Engineer: The surface this antibody Fv covers is a helical stretch and the neighbouring strands of a nucleotidyltransferase domain-containing protein from Prevotella, where exposed hydrophobic side chains lie among acidic and polar ones.

The target is: MEARLYGSEARGDARPDSDIDLLILVDQPTVTGKDEDAIFAPLYQLELQSGVIINPLIIPKSQWGANVSPFYINVENEGVVL

The starting design is: VH: QVQLQQPGAELVKPGASVKLSCKASGYIFTNDIFNWVKQRPGQGLEWIGNVFPSDGKTNYNEKFKNKATLTVDTSSSTAYMQLSSLTSDDSAFYYCVRFGDDFSHYWGQGTLVTVSA VL: EIVMTQAAPSVPVTPGESVSISCRSSKSLVRRNGMILLNWFLQRPGQSPQLLIYRVSRRASGVPDRFSGSGSETAFTLRTSRVEAEDVGVYYCMQLGVPPHTFGSGTKLELK

This is the structural model for those sequences.
Amino acid sequence: MEARLYGSEARGDARPDSDIDLLILVDQPTVTGKDEDAIFAPLYQLELQSGVIINPLIIPKSQWGANVSPFYINVENEGVVL
Amino acid sequence: QVQLQQPGAELVKPGASVKLSCKASGYIFTNDIFNWVKQRPGQGLEWIGNVFPSDGKTNYNEKFKNKATLTVDTSSSTAYMQLSSLTSDDSAFYYCVRFGDDFSHYWGQGTLVTVSA
Amino acid sequence: EIVMTQAAPSVPVTPGESVSISCRSSKSLVRRNGMILLNWFLQRPGQSPQLLIYRVSRRASGVPDRFSGSGSETAFTLRTSRVEAEDVGVYYCMQLGVPPHTFGSGTKLELK
């Protein structure tokens, strides 16, 4: 499992109270609701503790880059691997 | 199985303070969040606030920030809520609720606080 | 502060009947990533509340599959099919997306 920061935080132009956008690449070929809960719940608790909204996006690693989109290009160019 | 133990009842005088306890089975997990909820008899639910066992940070509903003080003692796996300057409006059930890191919610049985002269 | 409204204070039902309970929020609960933190609880007589549904539609562990949830934005619904005696109690919705967390006023499910 790999996590990348993207959006304004990755570009370095975020305001102090900006959301944190996370791309989470999982090793599984599909993402179930149970898989989402296992990722979302700890991040939501971190959000409550930090006061900063965390927006996770979960994609199977095998699907990341299967279709090249503007979003894919932007994250590959600007994203920060954590 | 997670269990939260609260005393069943507290009888207190107006103007006094009371400290309610919520003892978790085992120990407090670092990813848990302890929440407190008020329910007047036969009425709805109000979120009071929460406390993080990991660092003691608290968040309060503005309605309760001058009424409730939330703390945690990790060595005894116990969360506390102190209610101050009690009035009849404070007579209610008070639940502790543990939010787990899997979206689980575990509720104590509640403590009935009765404020009576 | 987000106000949660349950317009029906009570719903009388006959055992075996299907029933829906509504909950509305004063503001959209949809976060930028599409996640909606809306839970449903059942408080049976003399008991503390029990989580039934989280994140709009996910059943909590041990909850019968006759319970389901749906909705988006500001309008949410809890459904229970084939009502049983153990389903009697007060149902509350709760939003957890924006502090202070807030509950609906409750809808009492009563047997006729």
């Amino acid at each position: 499992m790999e996590a990348r920061l993207y959006g304004s935080e990755a570009r370095g132009d975020a305001r102090p109270d900006s959301d944190i956008d996370l791309l989470i690449l999982v090793d599984q070929p599909t993402v179930t609701g149970k898989d989402e809960d296992a990722i979302f719940a700890p991040l939501y608790q971190l959000e409550l503790q930090s006061g900063v909204i965390i927006n996770p996006l979960i994609i199977p690693k095998s699907q990341w880059g299967a279709n090249v989109s503007p979003f894919y290009i932007n994250v590959e160019n600007e994203g920060v691997v954590l | 199985q997670v269990q939260l133990q609260q005393p069943g009842a507290e009888l207190v005088k107006p103007g006094a303070s009371v400290k309610l306890s919520c003892k978790a089975s085992g120990y407090i997990f670092t990813n848990d969040i302890f929440n407190w909820v008020k329910q007047r008899p036969g009425q709805g639910l109000e979120w009071i606030g929460n406390v993080f066992p990991s660092d003691g940070k608290t968040n309060y509903n503005e309605k309760f920030k001058n009424k409730a003080t939330l703390t945690v003692d990790t060595s005894s796996s116990t969360a506390y809520m102190q209610l101050s300057s009690l009035t009849s409006d404070d007579s209610a059930f008070y639940y502790c609720v543990r939010f787990g890191d899997d979206f689980s919610h575990y509720w104590g049985q509640g403590t009935l606080v009765t404020v009576s002269a | 502060e987000i106000v949660m409204t349950q317009a029906a204070p009570s719903v009388p039902v006959t055992p075996g009947e299907s029933v829906s309970i509504s909950c509305r929020s004063s503001k959209s609960l949809v976060r930028r990533n599409g996640m909606i933190l809306l839970n449903w609880f059942l408080q049976r007589p003399g008991q503390s509340p029990q989580l039934l549904i989280y994140r709009v539609s996910r059943r909590a562990s041990g909850v019968p599959d006759r319970f389901s949830g749906s909705g988006s934005e500001t309008a949410f619904t809890l459904r229970t099919s084939r009502v049983e005696a153990e389903d009697v109690g007060v149902y509350y919705c709760m939003q957890l997306g924006v502090p202070p967390h807030t509950f609906g006023s409750g809808t009492k499910l009563e047997l006729k």

How does it sit?

Analyst: The structures and outcomes here are a model's predictions rather than measurements, and real binding may differ. Numbering runs sequentially along each chain. The heavy-chain loops lie around target Q45, L48 and Q49, while light-chain residues cover target F40, Y44 and nearby acids.

Engineer: What happens with heavy-chain N31->K and I33->W, plus light-chain R55->E?

Analyst: That candidate scores below the start, which remains the current lead. In CDR-H1, heavy-chain I33 rests against target Q45 and N31 only grazes it. Light-chain R55, in CDR-L2, pairs with target D37 and lies against F40. The model cannot place the candidate reliably, so its contacts are unknown, but glutamate plausibly repels target D37.

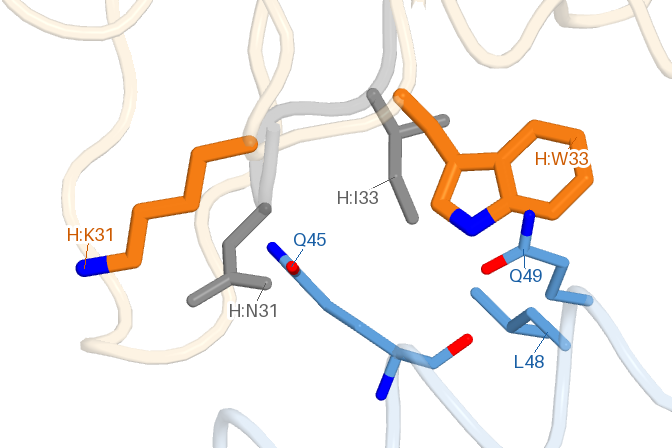
Heavy-chain I33->W and N31->K are overlaid on the earlier pose near target Q45, L48 and Q49, with old side chains gray, new ones orange and target residues blue. The close-ups each come from a single predicted structure, whose polar contacts are dashed; the text follows the consensus of the predictions, so the two can differ.

Engineer: And heavy-chain G100->A with light-chain R31->I, R32->S and L96->F?

Analyst: It is predicted to bind more weakly. In the current lead's CDR-L1, light-chain R31 forms a salt bridge with target E47, and light-chain R32 with target D19 and D21. The other substituted positions hydrogen-bond through their backbones. No dependable pose emerges, though losing the arginines' charge is a reasonable suspect.

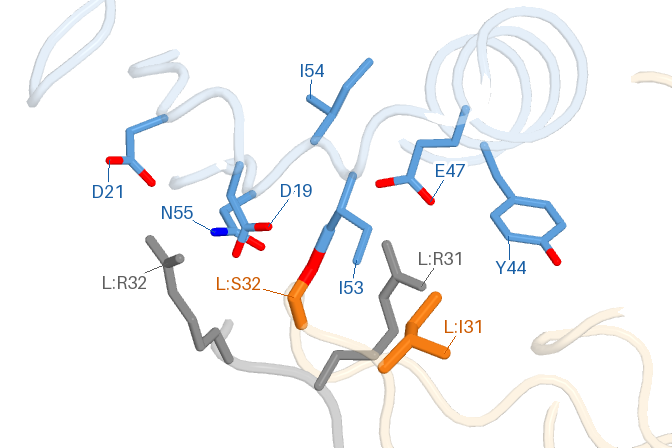
Light-chain R32->S and R31->I appear with target D19, D21 and E47.

Engineer: How about heavy-chain D101->G and light-chain N33->D?

Analyst: This pair is inferior by the score. Heavy-chain D101, in CDR-H3, only skims the target helix, while light-chain N33 lies against target N55. The new placement is uncertain; glycine may loosen its loop, or aspartate may suit the acidic surroundings poorly.

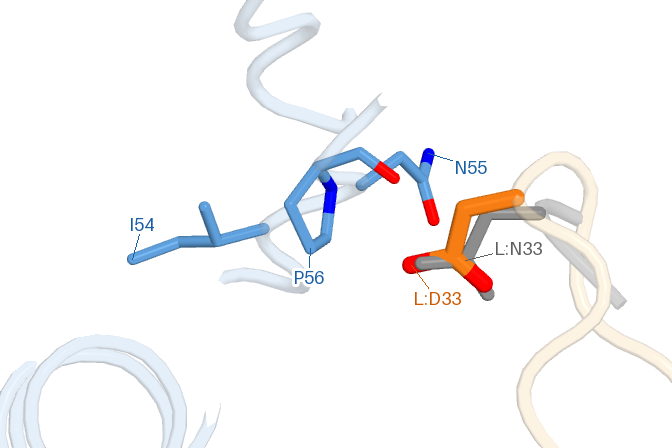
Light-chain N33->D is shown beside target I54, N55 and P56.

Engineer: What of light-chain R32->Y, L37->N and R58->L?

Analyst: By the model, binding is less likely. Light-chain R32 pairs with the target aspartates, light-chain L37 touches target Y44, and light-chain R58 pairs with target E36 and D37. The substitutions remove both charge and hydrophobic surface, and without a trustworthy pose either could be responsible.

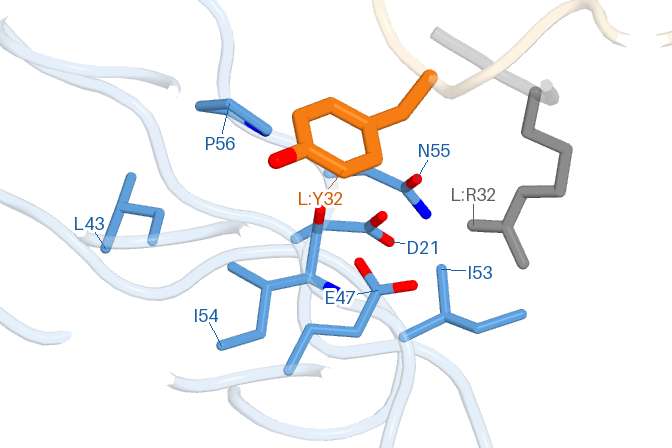
Light-chain R32->Y is overlaid on the earlier pose near target D21, E47 and N55.

Engineer: Suppose the substitutions are heavy-chain D32->N with light-chain Y54->F and R58->V?

Analyst: The candidate scores below the current lead. Heavy-chain D32 hardly reaches the target, but light-chain Y54, a framework residue, hydrogen-bonds to target D37. Phenylalanine lacks the hydroxyl, and valine cannot replace arginine's salt bridges. That suggests a poorer match to target D37, although the pose is unresolved.

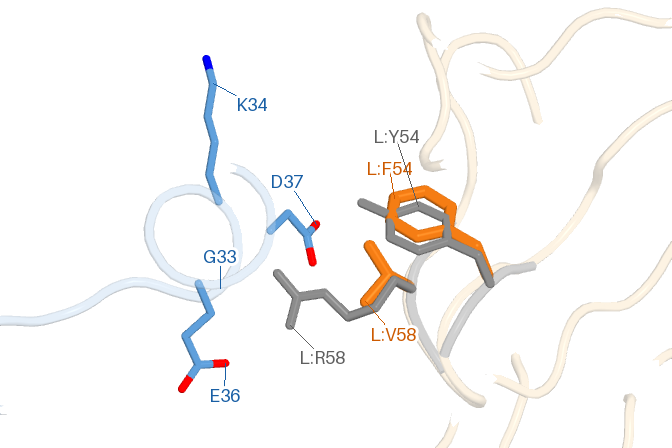
Light-chain R58->V and Y54->F are overlaid on the earlier pose by target G33, E36 and D37.

Engineer: What do light-chain N33->K and G34->M do?

Analyst: They are predicted to make binding much tighter, and this becomes the current lead. Where asparagine rests against target N55, lysine makes a backbone hydrogen bond to it and touches L57. Glycine has no stable contact, whereas methionine reaches target E36, F40, L57 and I58. Covering that largely hydrophobic patch probably helps, though the substitutions are not separated. Light-chain R31 also switches from target E47 to D19, and light-chain R32 picks up target E47.

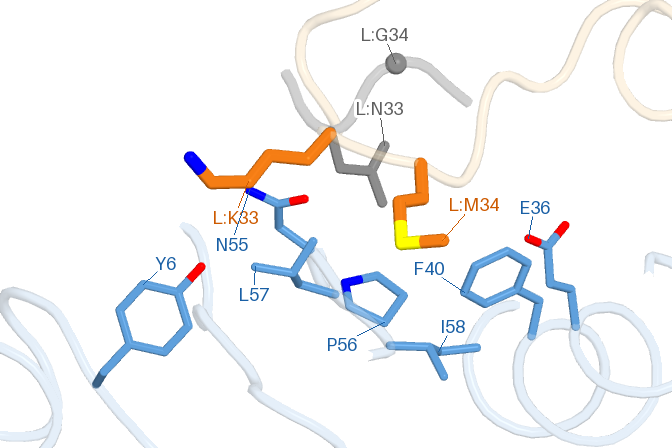
Light-chain N33->K and G34->M appear with target F40, N55, L57 and I58.

Engineer: From there, what about heavy-chain F52->L and F99->Y with light-chain V98->L?

Analyst: It scores above the current lead and replaces it. Heavy-chain L52, in CDR-H2, touches target L48 and Q49 just as phenylalanine does, and heavy-chain position 99 goes from a faint contact to no persistent one. In CDR-L3, the longer light-chain L98 newly reaches target I53. That hydrophobic contact may contribute, but hydrogen bonds around target Q45 and Q49 also rearrange.

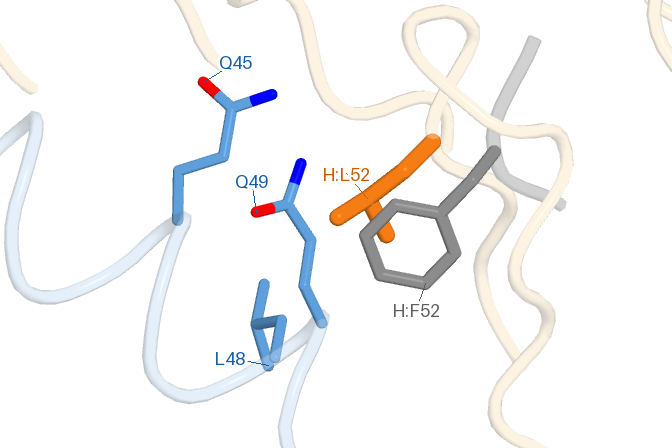
Heavy-chain F52->L is shown with target Q45, L48 and Q49.

Engineer: And heavy-chain N50->S with light-chain R55->K?

Analyst: Predicted binding is much weaker. Heavy-chain position 50 only brushes target L48 either way. Light-chain R55 now bridges target E36 and D37 and lies against F40, but lysine keeps only the D37 bridge. Arginine's broad, flat guanidinium group seems to offer something that charge alone does not.

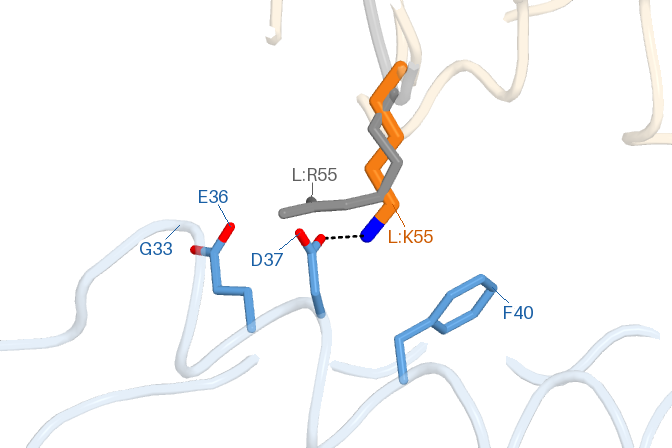
Light-chain R55->K appears beside target E36, D37 and F40.

Engineer: How do heavy-chain L52->F and D101->L fare with light-chain L96->Q?

Analyst: Together they are inferior by the score. Phenylalanine keeps the same partners, heavy-chain L101 settles against target Q45, and light-chain Q96 adds a side-chain hydrogen bond to target Y44. However, heavy-chain I33 and light-chain H101 lose their contacts with that tyrosine. These mixed changes do not clearly explain the result.

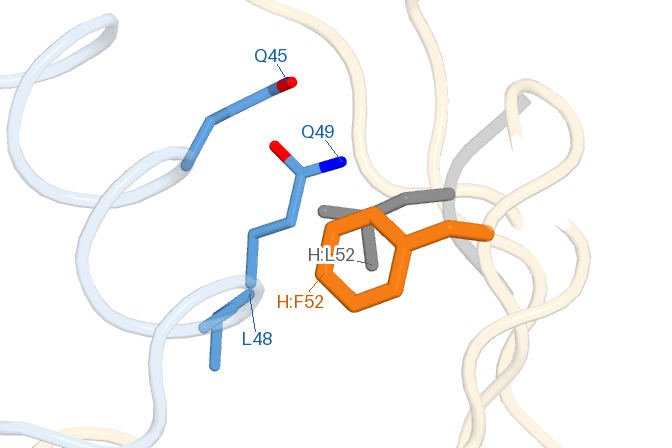
Heavy-chain L52->F is drawn with target Q45, L48 and Q49.

Engineer: What about light-chain K33->F and L96->I?

Analyst: That scores far below the current lead. Isoleucine preserves leucine's contacts with target Y44. Phenylalanine touches target L57 and F71 but gives up lysine's contact with Y6 and backbone hydrogen bond to N55. The larger contact change, along with the lost charge, points tentatively to light-chain position 33.

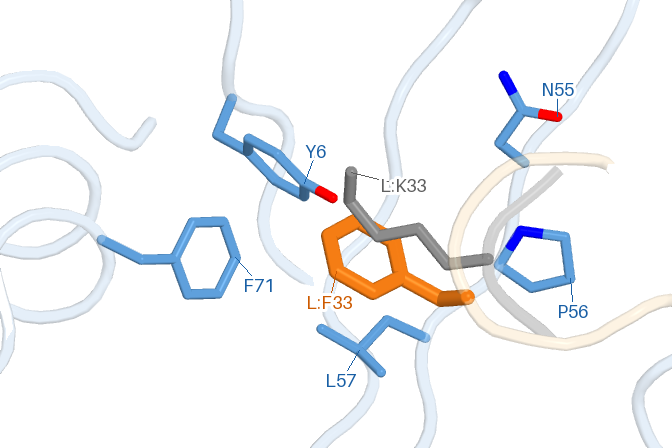
Light-chain K33->F appears among target Y6, N55, L57 and F71.

Engineer: And heavy-chain K57->G with light-chain R55->K and R58->D?

Analyst: The model makes this candidate far less likely to bind. In the current lead, heavy-chain K57 hydrogen-bonds to the backbone of target Q49, and both light-chain arginines pair with target D37. No reliable placement results, but an aspartate facing that acid would be expected to repel it.

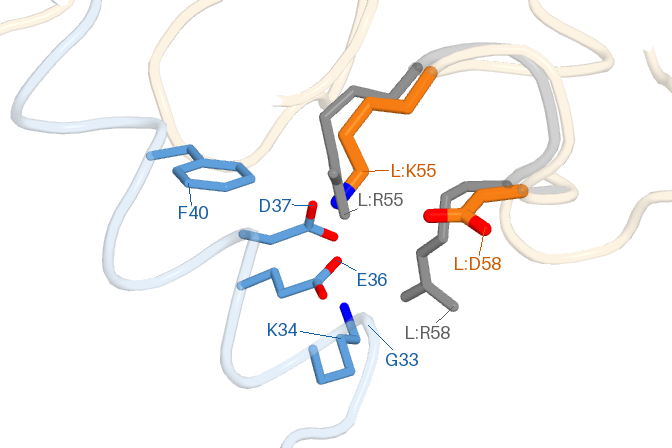
Light-chain R55->K and R58->D are overlaid on the earlier pose near target E36, D37 and F40.

Engineer: What follows from heavy-chain D55->N with light-chain K33->E, M34->N and L96->K?

Analyst: It is predicted to bind far more weakly. Light-chain E33 holds none of lysine's contacts, and light-chain N34 merely grazes target F40, leaving L57 and I58. Heavy-chain position 55 loses only a marginal contact, and light-chain K96 still engages target Y44. Charge reversal and lost hydrophobic coverage in CDR-L1 are the likeliest causes.

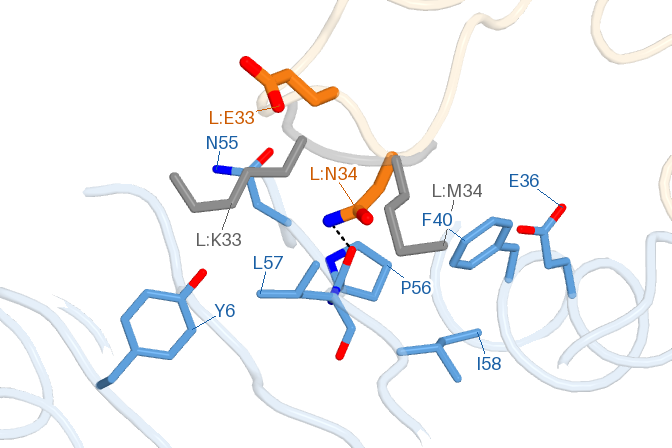
Light-chain M34->N and K33->E are shown with target F40, N55, L57 and I58.

Engineer: How about heavy-chain N31->D, D55->N and N59->R with light-chain L96->Q?

Analyst: This is superior by the score and becomes the current lead. Heavy-chain N59 hydrogen-bonds to the backbone of target L48, and the longer arginine reaches that of Q49 too, while heavy-chain K57 lets go. Light-chain Q96 adds its hydrogen bond to target Y44. Heavy-chain positions 31 and 55 make little or no contact before or after. Since light-chain L96->Q and heavy-chain D55->N also occur in lower-scoring candidates, the arginine is an appealing but unproven explanation.

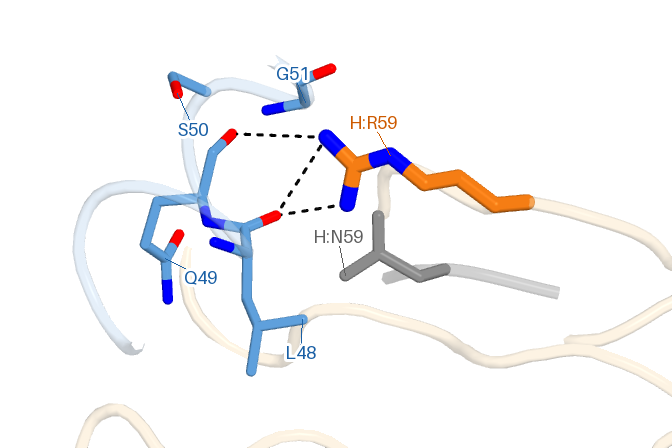
Heavy-chain N59->R appears beside target L48, Q49, S50 and G51.

Engineer: What if light-chain K33->N, M34->G, Q96->L and L98->V restore the starting residues?

Analyst: The result scores far below the current lead. Asparagine touches target N55 and P56 but lacks the salt bridge that lysine now makes with D21. Glycine abandons target F40, L57 and I58, leucine loses the side-chain hydrogen bond to Y44, and valine loses a faint touch on I53. This supports the replaced residues as a group.

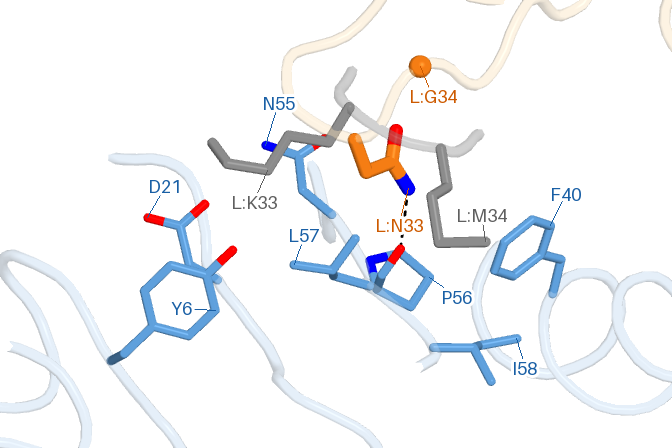
Light-chain K33->N and M34->G are drawn with target D21, F40, N55, L57 and I58.

Engineer: And heavy-chain I33->L and L52->F with light-chain R55->T?

Analyst: Much weaker binding is predicted. Heavy-chain I33 and L52 lie against target L48 and Q49 respectively, while light-chain R55 engages target G33, E36, D37 and F40. The candidate has no settled pose, but short, neutral threonine is unlikely to fill the arginine's role.

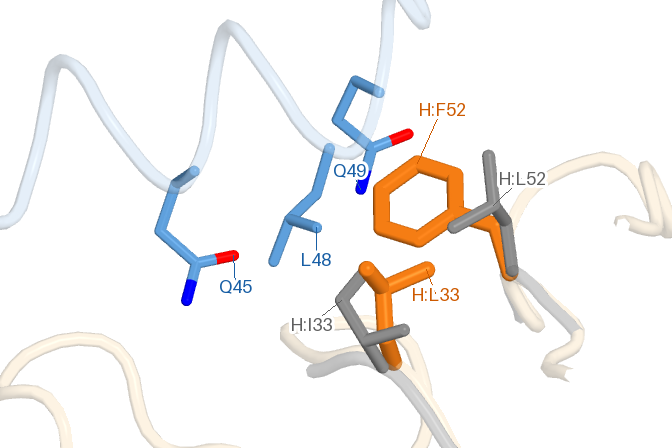
Heavy-chain L52->F and I33->L are overlaid on the earlier pose near target Q45, L48 and Q49.

Engineer: What about light-chain R31->S and M35->R?

Analyst: By the score, it is far inferior. Light-chain R31 pairs with target D19 and makes a backbone hydrogen bond to N55. Light-chain M35 nestles against target F40, Y44 and P56. The new contacts are uncertain, but the substitutions plausibly remove charge where it is paired and add it where the surface is hydrophobic.

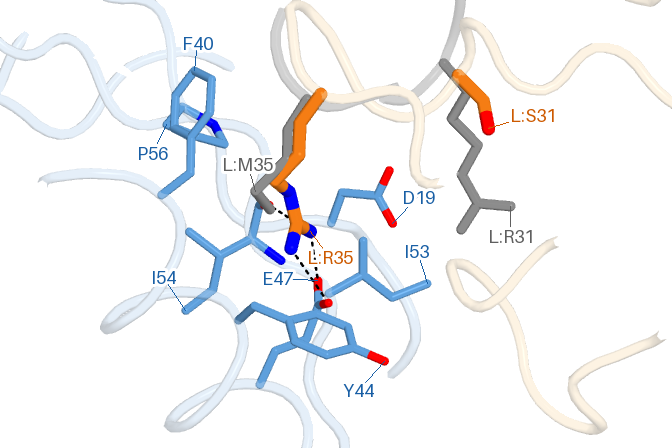
Light-chain M35->R and R31->S appear with target D19, F40, Y44 and P56.

Engineer: Which design comes out best overall?

Analyst: The current lead, which is predicted to bind far more tightly than the start and has a confidently modelled interface. It carries heavy-chain N31->D, F52->L, D55->N, N59->R and F99->Y, with light-chain N33->K, G34->M, L96->Q and V98->L.

Its sequence is: VH: QVQLQQPGAELVKPGASVKLSCKASGYIFTDDIFNWVKQRPGQGLEWIGNVLPSNGKTRYNEKFKNKATLTVDTSSSTAYMQLSSLTSDDSAFYYCVRYGDDFSHYWGQGTLVTVSA VL: EIVMTQAAPSVPVTPGESVSISCRSSKSLVRRKMMILLNWFLQRPGQSPQLLIYRVSRRASGVPDRFSGSGSETAFTLRTSRVEAEDVGVYYCMQQGLPPHTFGSGTKLELK

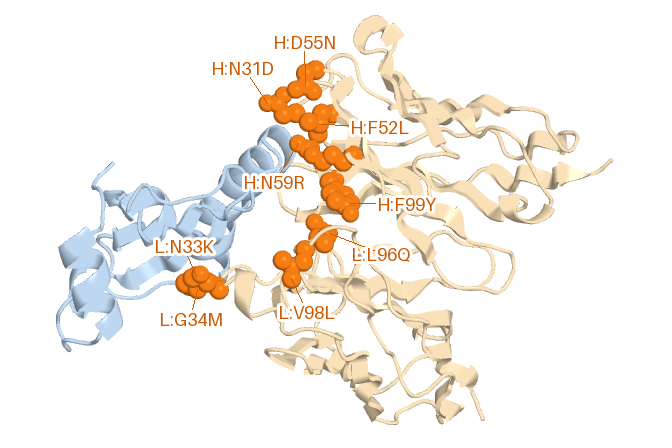
The whole final complex shows the target in pale blue and the binder in pale orange, with side chains that differ from the start as orange spheres.

Engineer: So what does this target want from a binder?

Analyst: The predictions favor a hydrophobic centre flanked by positive charge. Light-chain M34, M35 and L37, with heavy-chain F103, cover the patch around target F40, Y44, L57 and I58. On one side, light-chain R31, R32 and K33 meet target D19, E47 and D21. On the other, light-chain R55, R58 and the Y54 hydroxyl gather around target D37.

Around target L48 and Q49, the favored design has aliphatic heavy-chain I33 and L52 and a long hydrogen-bond donor in heavy-chain R59, while light-chain Q96 gives target Y44 a polar partner. Because every candidate combines substitutions, preferences at single positions remain inferences. The predictions argue against placing acids opposite the target's acids, putting glycine or polar side chains over its hydrophobic patch, and replacing the light-chain interface arginines, even with lysine at position 55.